The target is large ribosomal subunit protein eL31 from Percomorphaceae.

Target sequence: MAPTKKGEKKKGRSAINEVVTREYTINVHKRIHGVGFKKRAPRAIKEIRKFAVKEMGTPDVRIDTRLNKAVWSKGVRNVPYRIRVRLSRKRNEDEDSPNKLYTLVTYVPVTTCKGLQTVNVDEN

Starting nanobody, numbered sequentially along the chain: EVQLVESGGGVVQPGGSLRLSCAASGSMSIFLGVYWYRQAAGIERELIATIIGETHKQYVDSVKGRFTISRDNSENTMYLQMNSLRAEDTGLYYCAAVDVYPYGAVTYWGQGTLVTVSS

None of these binders has been made or assayed, so all structures and effects on binding are predictions.

## Round 1: Y35V

Swapping the binder's CDR1 Tyr35 for valine sharply decreases predicted affinity. In the starting design, which is the first baseline, the tyrosine rests against target Pro59. Aromatic rings pack well on proline, and valine may be too short to reach it, but the variant cannot be placed reliably enough to check. Tyr35 stays.

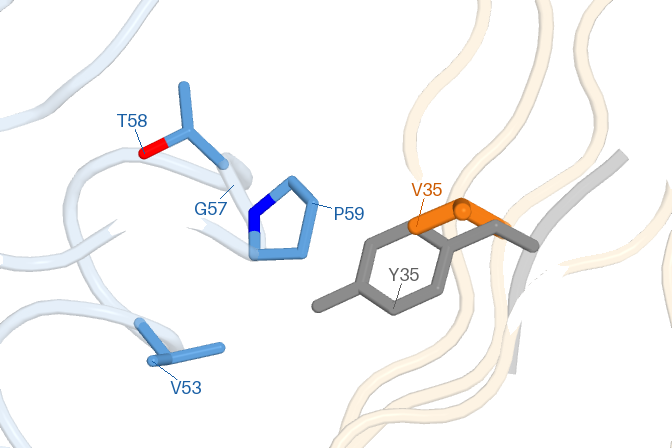
Y35V beside target Val53, Gly57, Thr58 and Pro59, with the old side chain gray, the new one orange and target residues blue. Each close-up shows one of several predicted models, with close polar atoms joined by dashes; the text follows the consensus of the predictions, so the two can differ.

## Round 2: L32K

L32K, also in CDR1, is predicted to destabilize the complex severely and is dropped. Binder Leu32 lies against Lys50 and Val53 on a target helix, while the lysine variant has no dependable modelled arrangement. A likely problem is that the swap replaces a hydrophobic contact with a positive charge next to a target lysine.

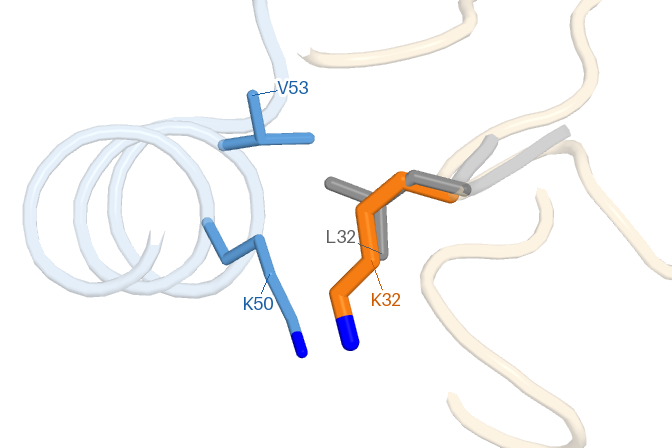
L32K with target Lys50 and Val53.

## Round 3: Y35W

With Y35W, predicted affinity is about the same as the baseline's. Tryptophan keeps the tyrosine's contact with target Pro59, spreads onto Val53, Gly57 and Thr58, and hydrogen bonds to the Gly57 backbone. Taken with the valine result, this suggests that an aromatic ring is useful here but that enlarging it brings no net benefit. The baseline keeps tyrosine.

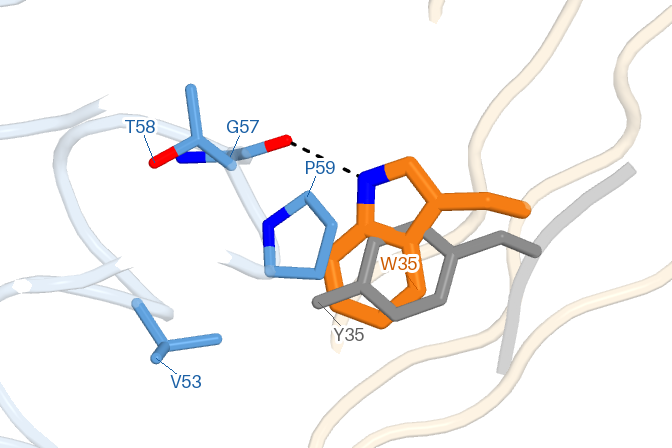
Y35W with target Val53, Gly57, Thr58 and Pro59.

## Round 4: Y101D

The CDR3 swap Y101D leaves predicted affinity essentially unchanged and is not kept. Both tyrosine and aspartate hydrogen bond to target Arg49 through their own backbone, which probably explains why such different side chains are tolerated.

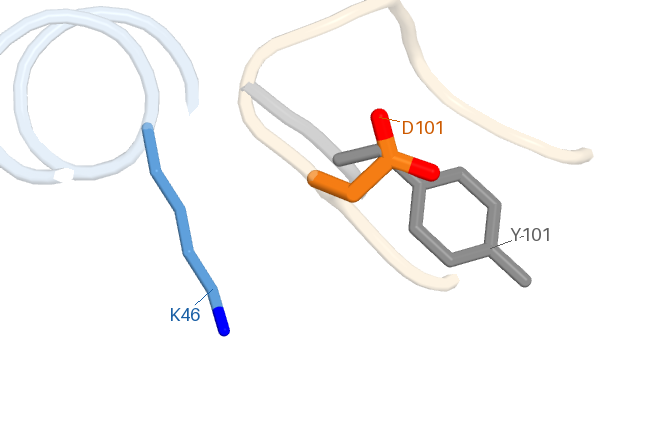
Y101D with target Lys46.

## Round 5: L32Y

L32Y produces a large increase in predicted affinity and becomes the baseline. Tyrosine covers target Lys50 and Val53 as leucine does, and adds a hydrogen bond to the Lys50 backbone. Its ring plausibly suits the valine and the hydrocarbon part of the lysine, while its polar tip carries no charge.

Other contacts shift too. Binder Glu44 gains a salt bridge to target Arg91, binder His56 meets target Lys54, and binder Thr107 meets target Pro59. Binder Tyr37 loses its hydrogen bond to target Asn99. The benefit may therefore come from the overall fit as much as from any one bond.

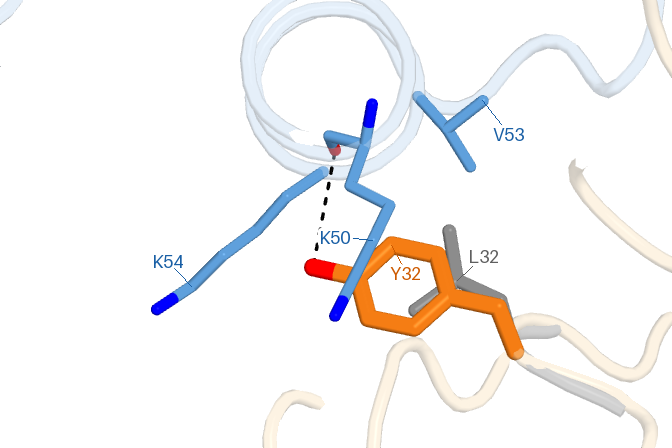
L32Y with target Lys50, Val53 and Lys54.

## Round 6: I52Y

In CDR2, I52Y is predicted to destabilize the complex substantially, so Ile52 stays. Isoleucine touches both target Val53 and Lys54, whereas tyrosine keeps only Lys54. The salt bridge from binder Glu44 to target Arg91 also disappears. The ring may be too bulky here, nudging the binder out of position.

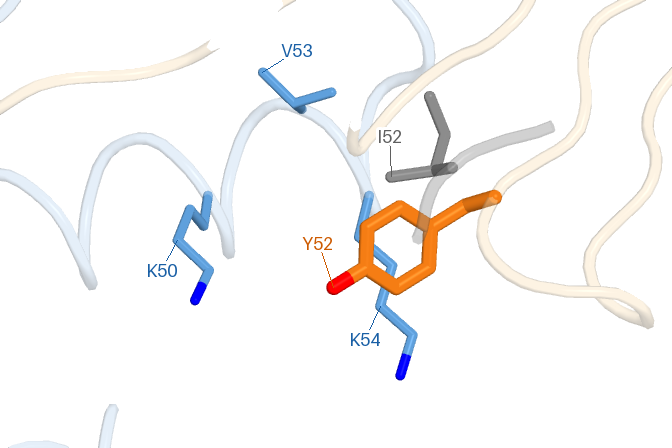
I52Y with target Lys50, Val53 and Lys54.

## Round 7: A105N

Predicted affinity increases with the CDR3 swap A105N, which joins L32Y in the baseline. Alanine only grazes target Arg49 and Pro59, but asparagine's longer, polar side chain can reach the Pro59 backbone and hydrogen bond to it. Binder Pro102 also gains a backbone hydrogen bond to target Arg49, while binder Tyr32 loses its bond to target Lys50. Better anchoring of CDR3 seems to outweigh that loss.

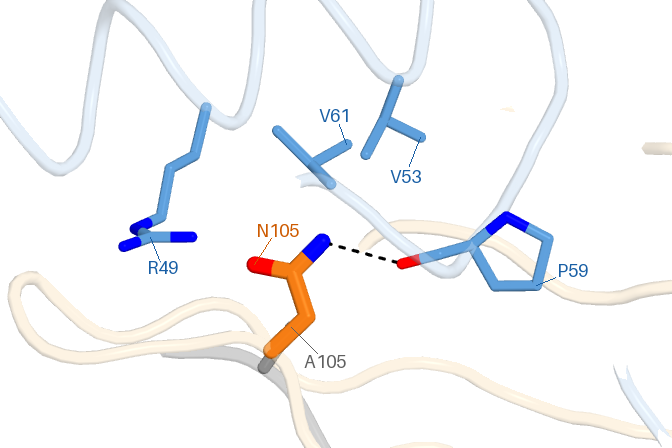
A105N with target Arg49, Val53, Pro59 and Val61.

## Round 8: V34L

V34L makes no appreciable difference to predicted affinity and is set aside. Neither residue at this CDR1 position makes lasting contact with the target. The neighboring binder Tyr35 picks up a contact with target Thr58, without evident benefit.

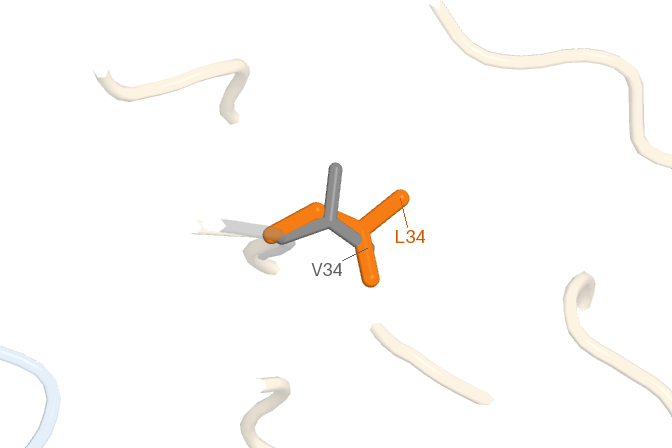
V34L, with no target residue close enough to draw.

## Round 9: P102V

Predicted affinity decreases steeply with P102V, and the baseline stands. This CDR3 proline sits against target Pro42 and Lys46, with its backbone hydrogen bonded to Arg49. Valine holds none of these contacts. Binder Val100 and Tyr101 also let go of target Arg49, although Tyr101 gains a bond to target Lys50. Proline's rigid ring probably sets the loop's shape as well as providing contact surface.

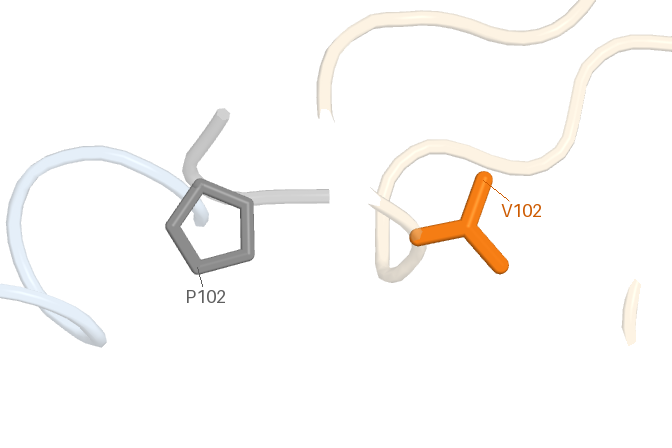
P102V, with the old binder laid onto the new pose and no target residue close enough to draw.

## Round 10: G104S

G104S is predicted to neither stabilize nor destabilize the complex. Serine, like glycine, only brushes target Arg49 from this part of CDR3. Binder Tyr103 gains a backbone hydrogen bond to that arginine, with no apparent payoff. Gly104 is retained.

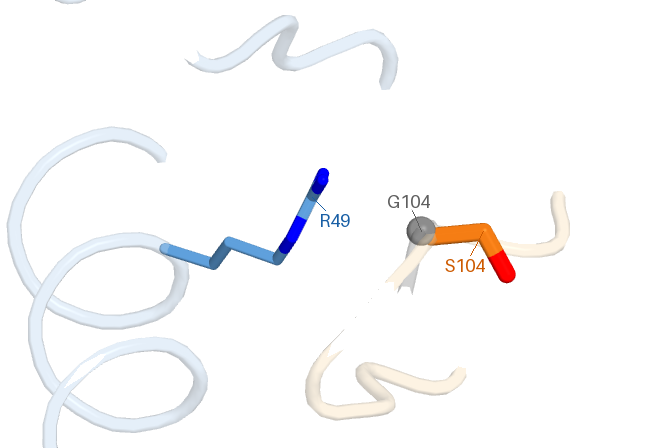
G104S with target Arg49.

## Round 11: H56Q

After the CDR2 swap H56Q, predicted affinity holds level, and histidine stays. Glutamine preserves the packing against target Lys54 and adds a hydrogen bond to its backbone. Such a bond may do little more than replace one made with water.

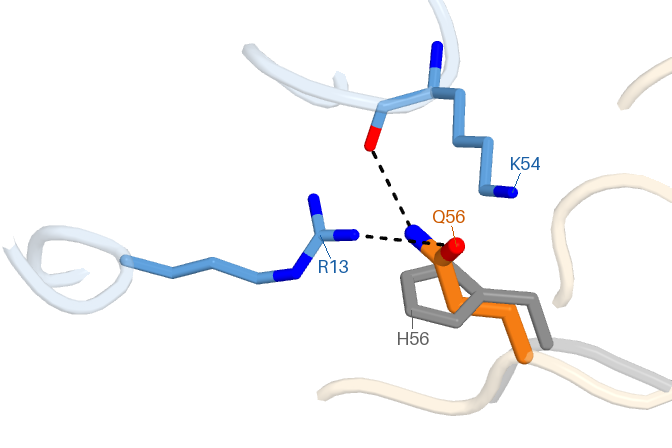
H56Q with target Arg13 and Lys54.

## Round 12: Y101L

Y101L has little effect on predicted affinity and is not carried forward. The binder's backbone hydrogen bond to target Arg49 survives again. Aromatic, acidic and aliphatic residues all support it, so this position appears to contribute mainly through its main chain.

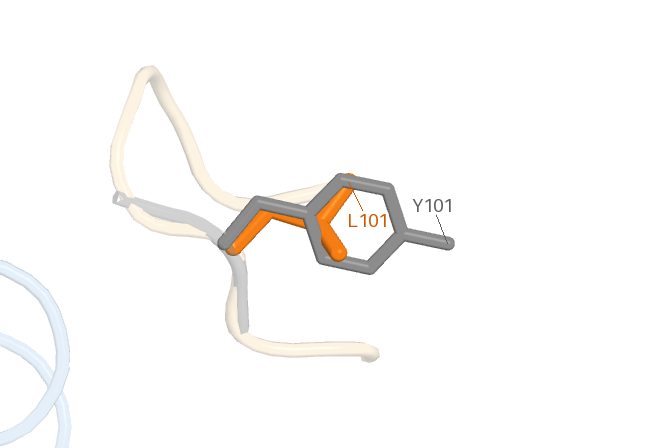
Y101L, with no target residue near enough to show.

## Round 13: G104E

The G104E variant roughly matches the baseline in predicted affinity. Glutamate could in principle pair with target Arg49, but its contact is as marginal as glycine's and no salt bridge forms. Binder Tyr32 regains its bond to the target Lys50 backbone, and the backbone of binder Tyr103 bonds to Arg49. These bring no net gain, and glycine stays.

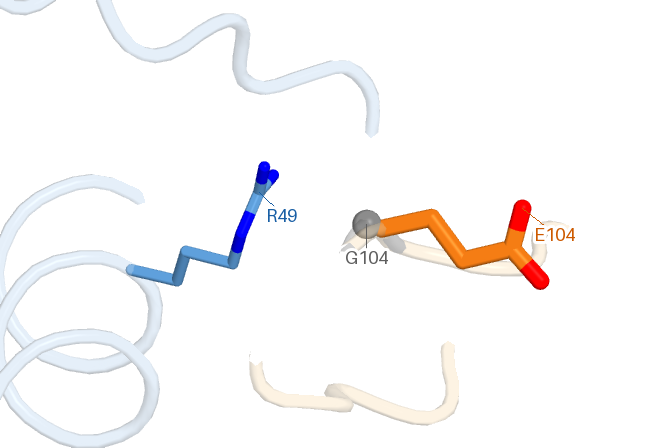
G104E with target Arg49.

## Round 14: I52V

Shortening the side chain with I52V leaves predicted affinity about where it is. Valine still reaches both target Val53 and Lys54. Set beside I52Y, this suggests that a compact, branched hydrophobic residue fits this spot on the helix, and that isoleucine's extra carbon is dispensable. The baseline keeps Ile52.

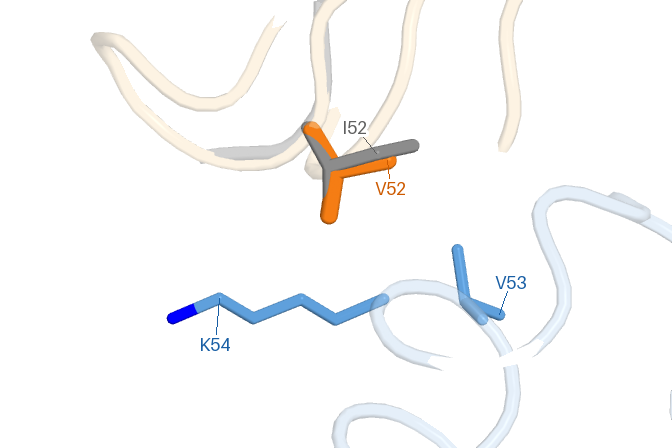
I52V with target Val53 and Lys54.

## Round 15: Q58N

No clear change in predicted affinity follows from Q58N in CDR2. Glutamine lies against Ile16 in a target loop, and the shorter asparagine hardly reaches it. That contact therefore seems to contribute little. The swap is not adopted.

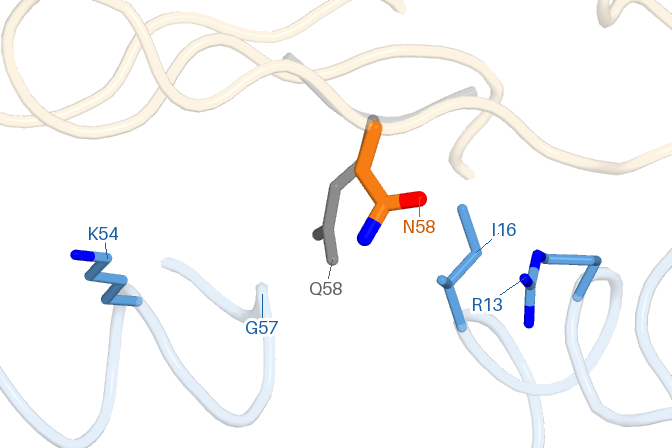
Q58N with target Arg13, Ile16, Lys54 and Gly57.

## Round 16: H56S

With H56S, the complex is predicted to be about as stable as before. The small serine gives up most of histidine's contact with target Lys54, which implies that this packing carries little of the interface. His56 remains.

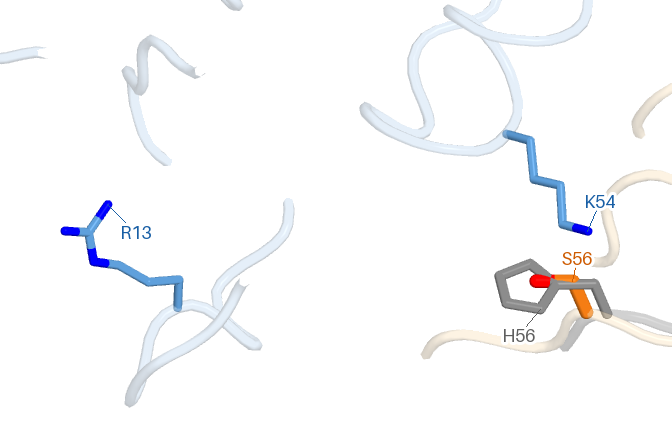
H56S with target Arg13 and Lys54.

## Round 17: P102A

P102A is predicted to destabilize the complex greatly and is rejected. Alanine loses proline's contacts with target Pro42, Lys46 and Arg49. Binder Val100 and Tyr101 again release Arg49, and binder His56 leaves target Lys54. New contacts from binder Tyr101 to target Lys46 and Lys50, and from binder Tyr32 to Lys54, do not compensate. Since a small residue and a branched one fail similarly, the missing proline ring is the likely cause.

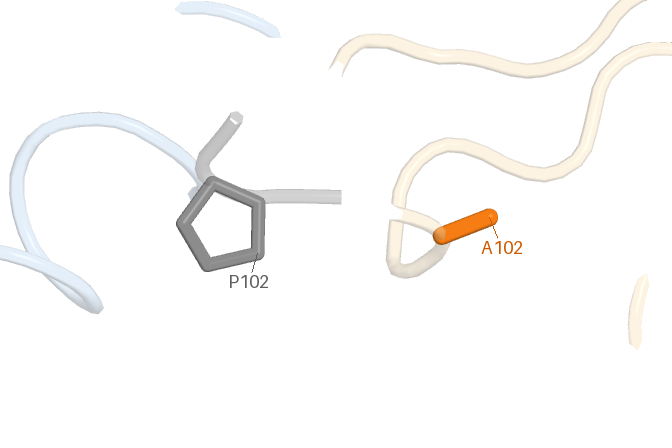
P102A, with the old binder laid onto the new pose and no target residue near enough to show.

## Round 18: H56R

Predicted affinity is effectively unchanged by H56R, so the baseline holds. Arginine keeps histidine's contact with target Lys54 and, like glutamine, adds a hydrogen bond to its backbone. Across the residues tried here, neither size nor charge seems to matter much.

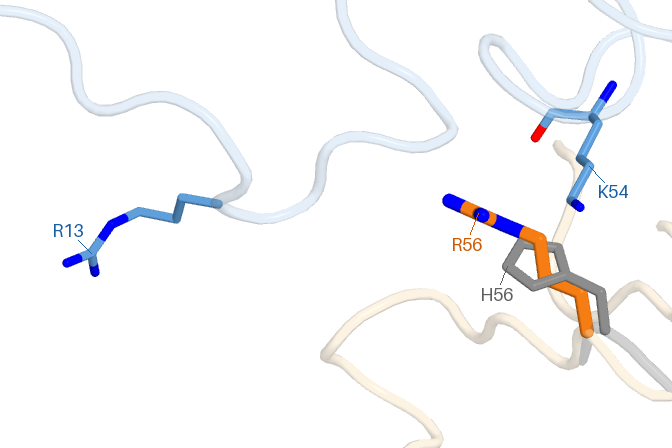
H56R with target Arg13 and Lys54.

## The resulting design

The best design overall is L32Y/A105N, whose predicted affinity is far higher than that of the starting nanobody.

Final sequence: EVQLVESGGGVVQPGGSLRLSCAASGSMSIFYGVYWYRQAAGIERELIATIIGETHKQYVDSVKGRFTISRDNSENTMYLQMNSLRAEDTGLYYCAAVDVYPYGNVTYWGQGTLVTVSS

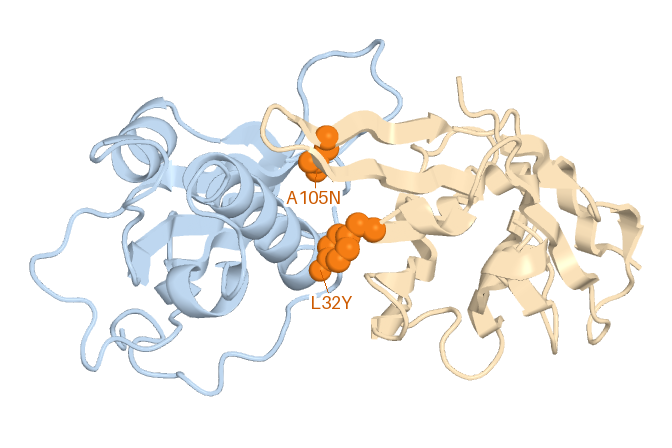
The whole final complex, with the target pale blue, the binder pale orange and the side chains changed by L32Y/A105N as orange spheres.

## What this target wants from a binder

The final interface is modelled with confidence, and its most sensitive contacts involve the target's helical surface from Pro42 to Lys54 and the loop at Pro59. Against target Lys50, Val53 and Lys54, the predictions favor tyrosine at binder position 32 and a compact isoleucine or valine at 52. Around target Pro59, they favor an aromatic residue at binder position 35 and an asparagine at 105 that bonds to the target backbone. They also favor keeping binder Pro102, which contacts target Pro42 and Lys46 and appears to hold the CDR3 backbone against Arg49.

The framework extends the modelled interface: binder Glu44 pairs with target Arg91, binder Leu47 meets target Ile16 and Asn17, and binder Trp109 rests on target Pro98 and Asn99. These positions are never swapped, so their importance is untested.

Binder positions 34, 56, 58, 101 and 104 accept the swaps tried with little change in predicted affinity, even when extra hydrogen bonds appear. The predictions argue against lysine at 32, a small residue such as valine at 35, a bulky ring at 52, and replacing the proline at 102.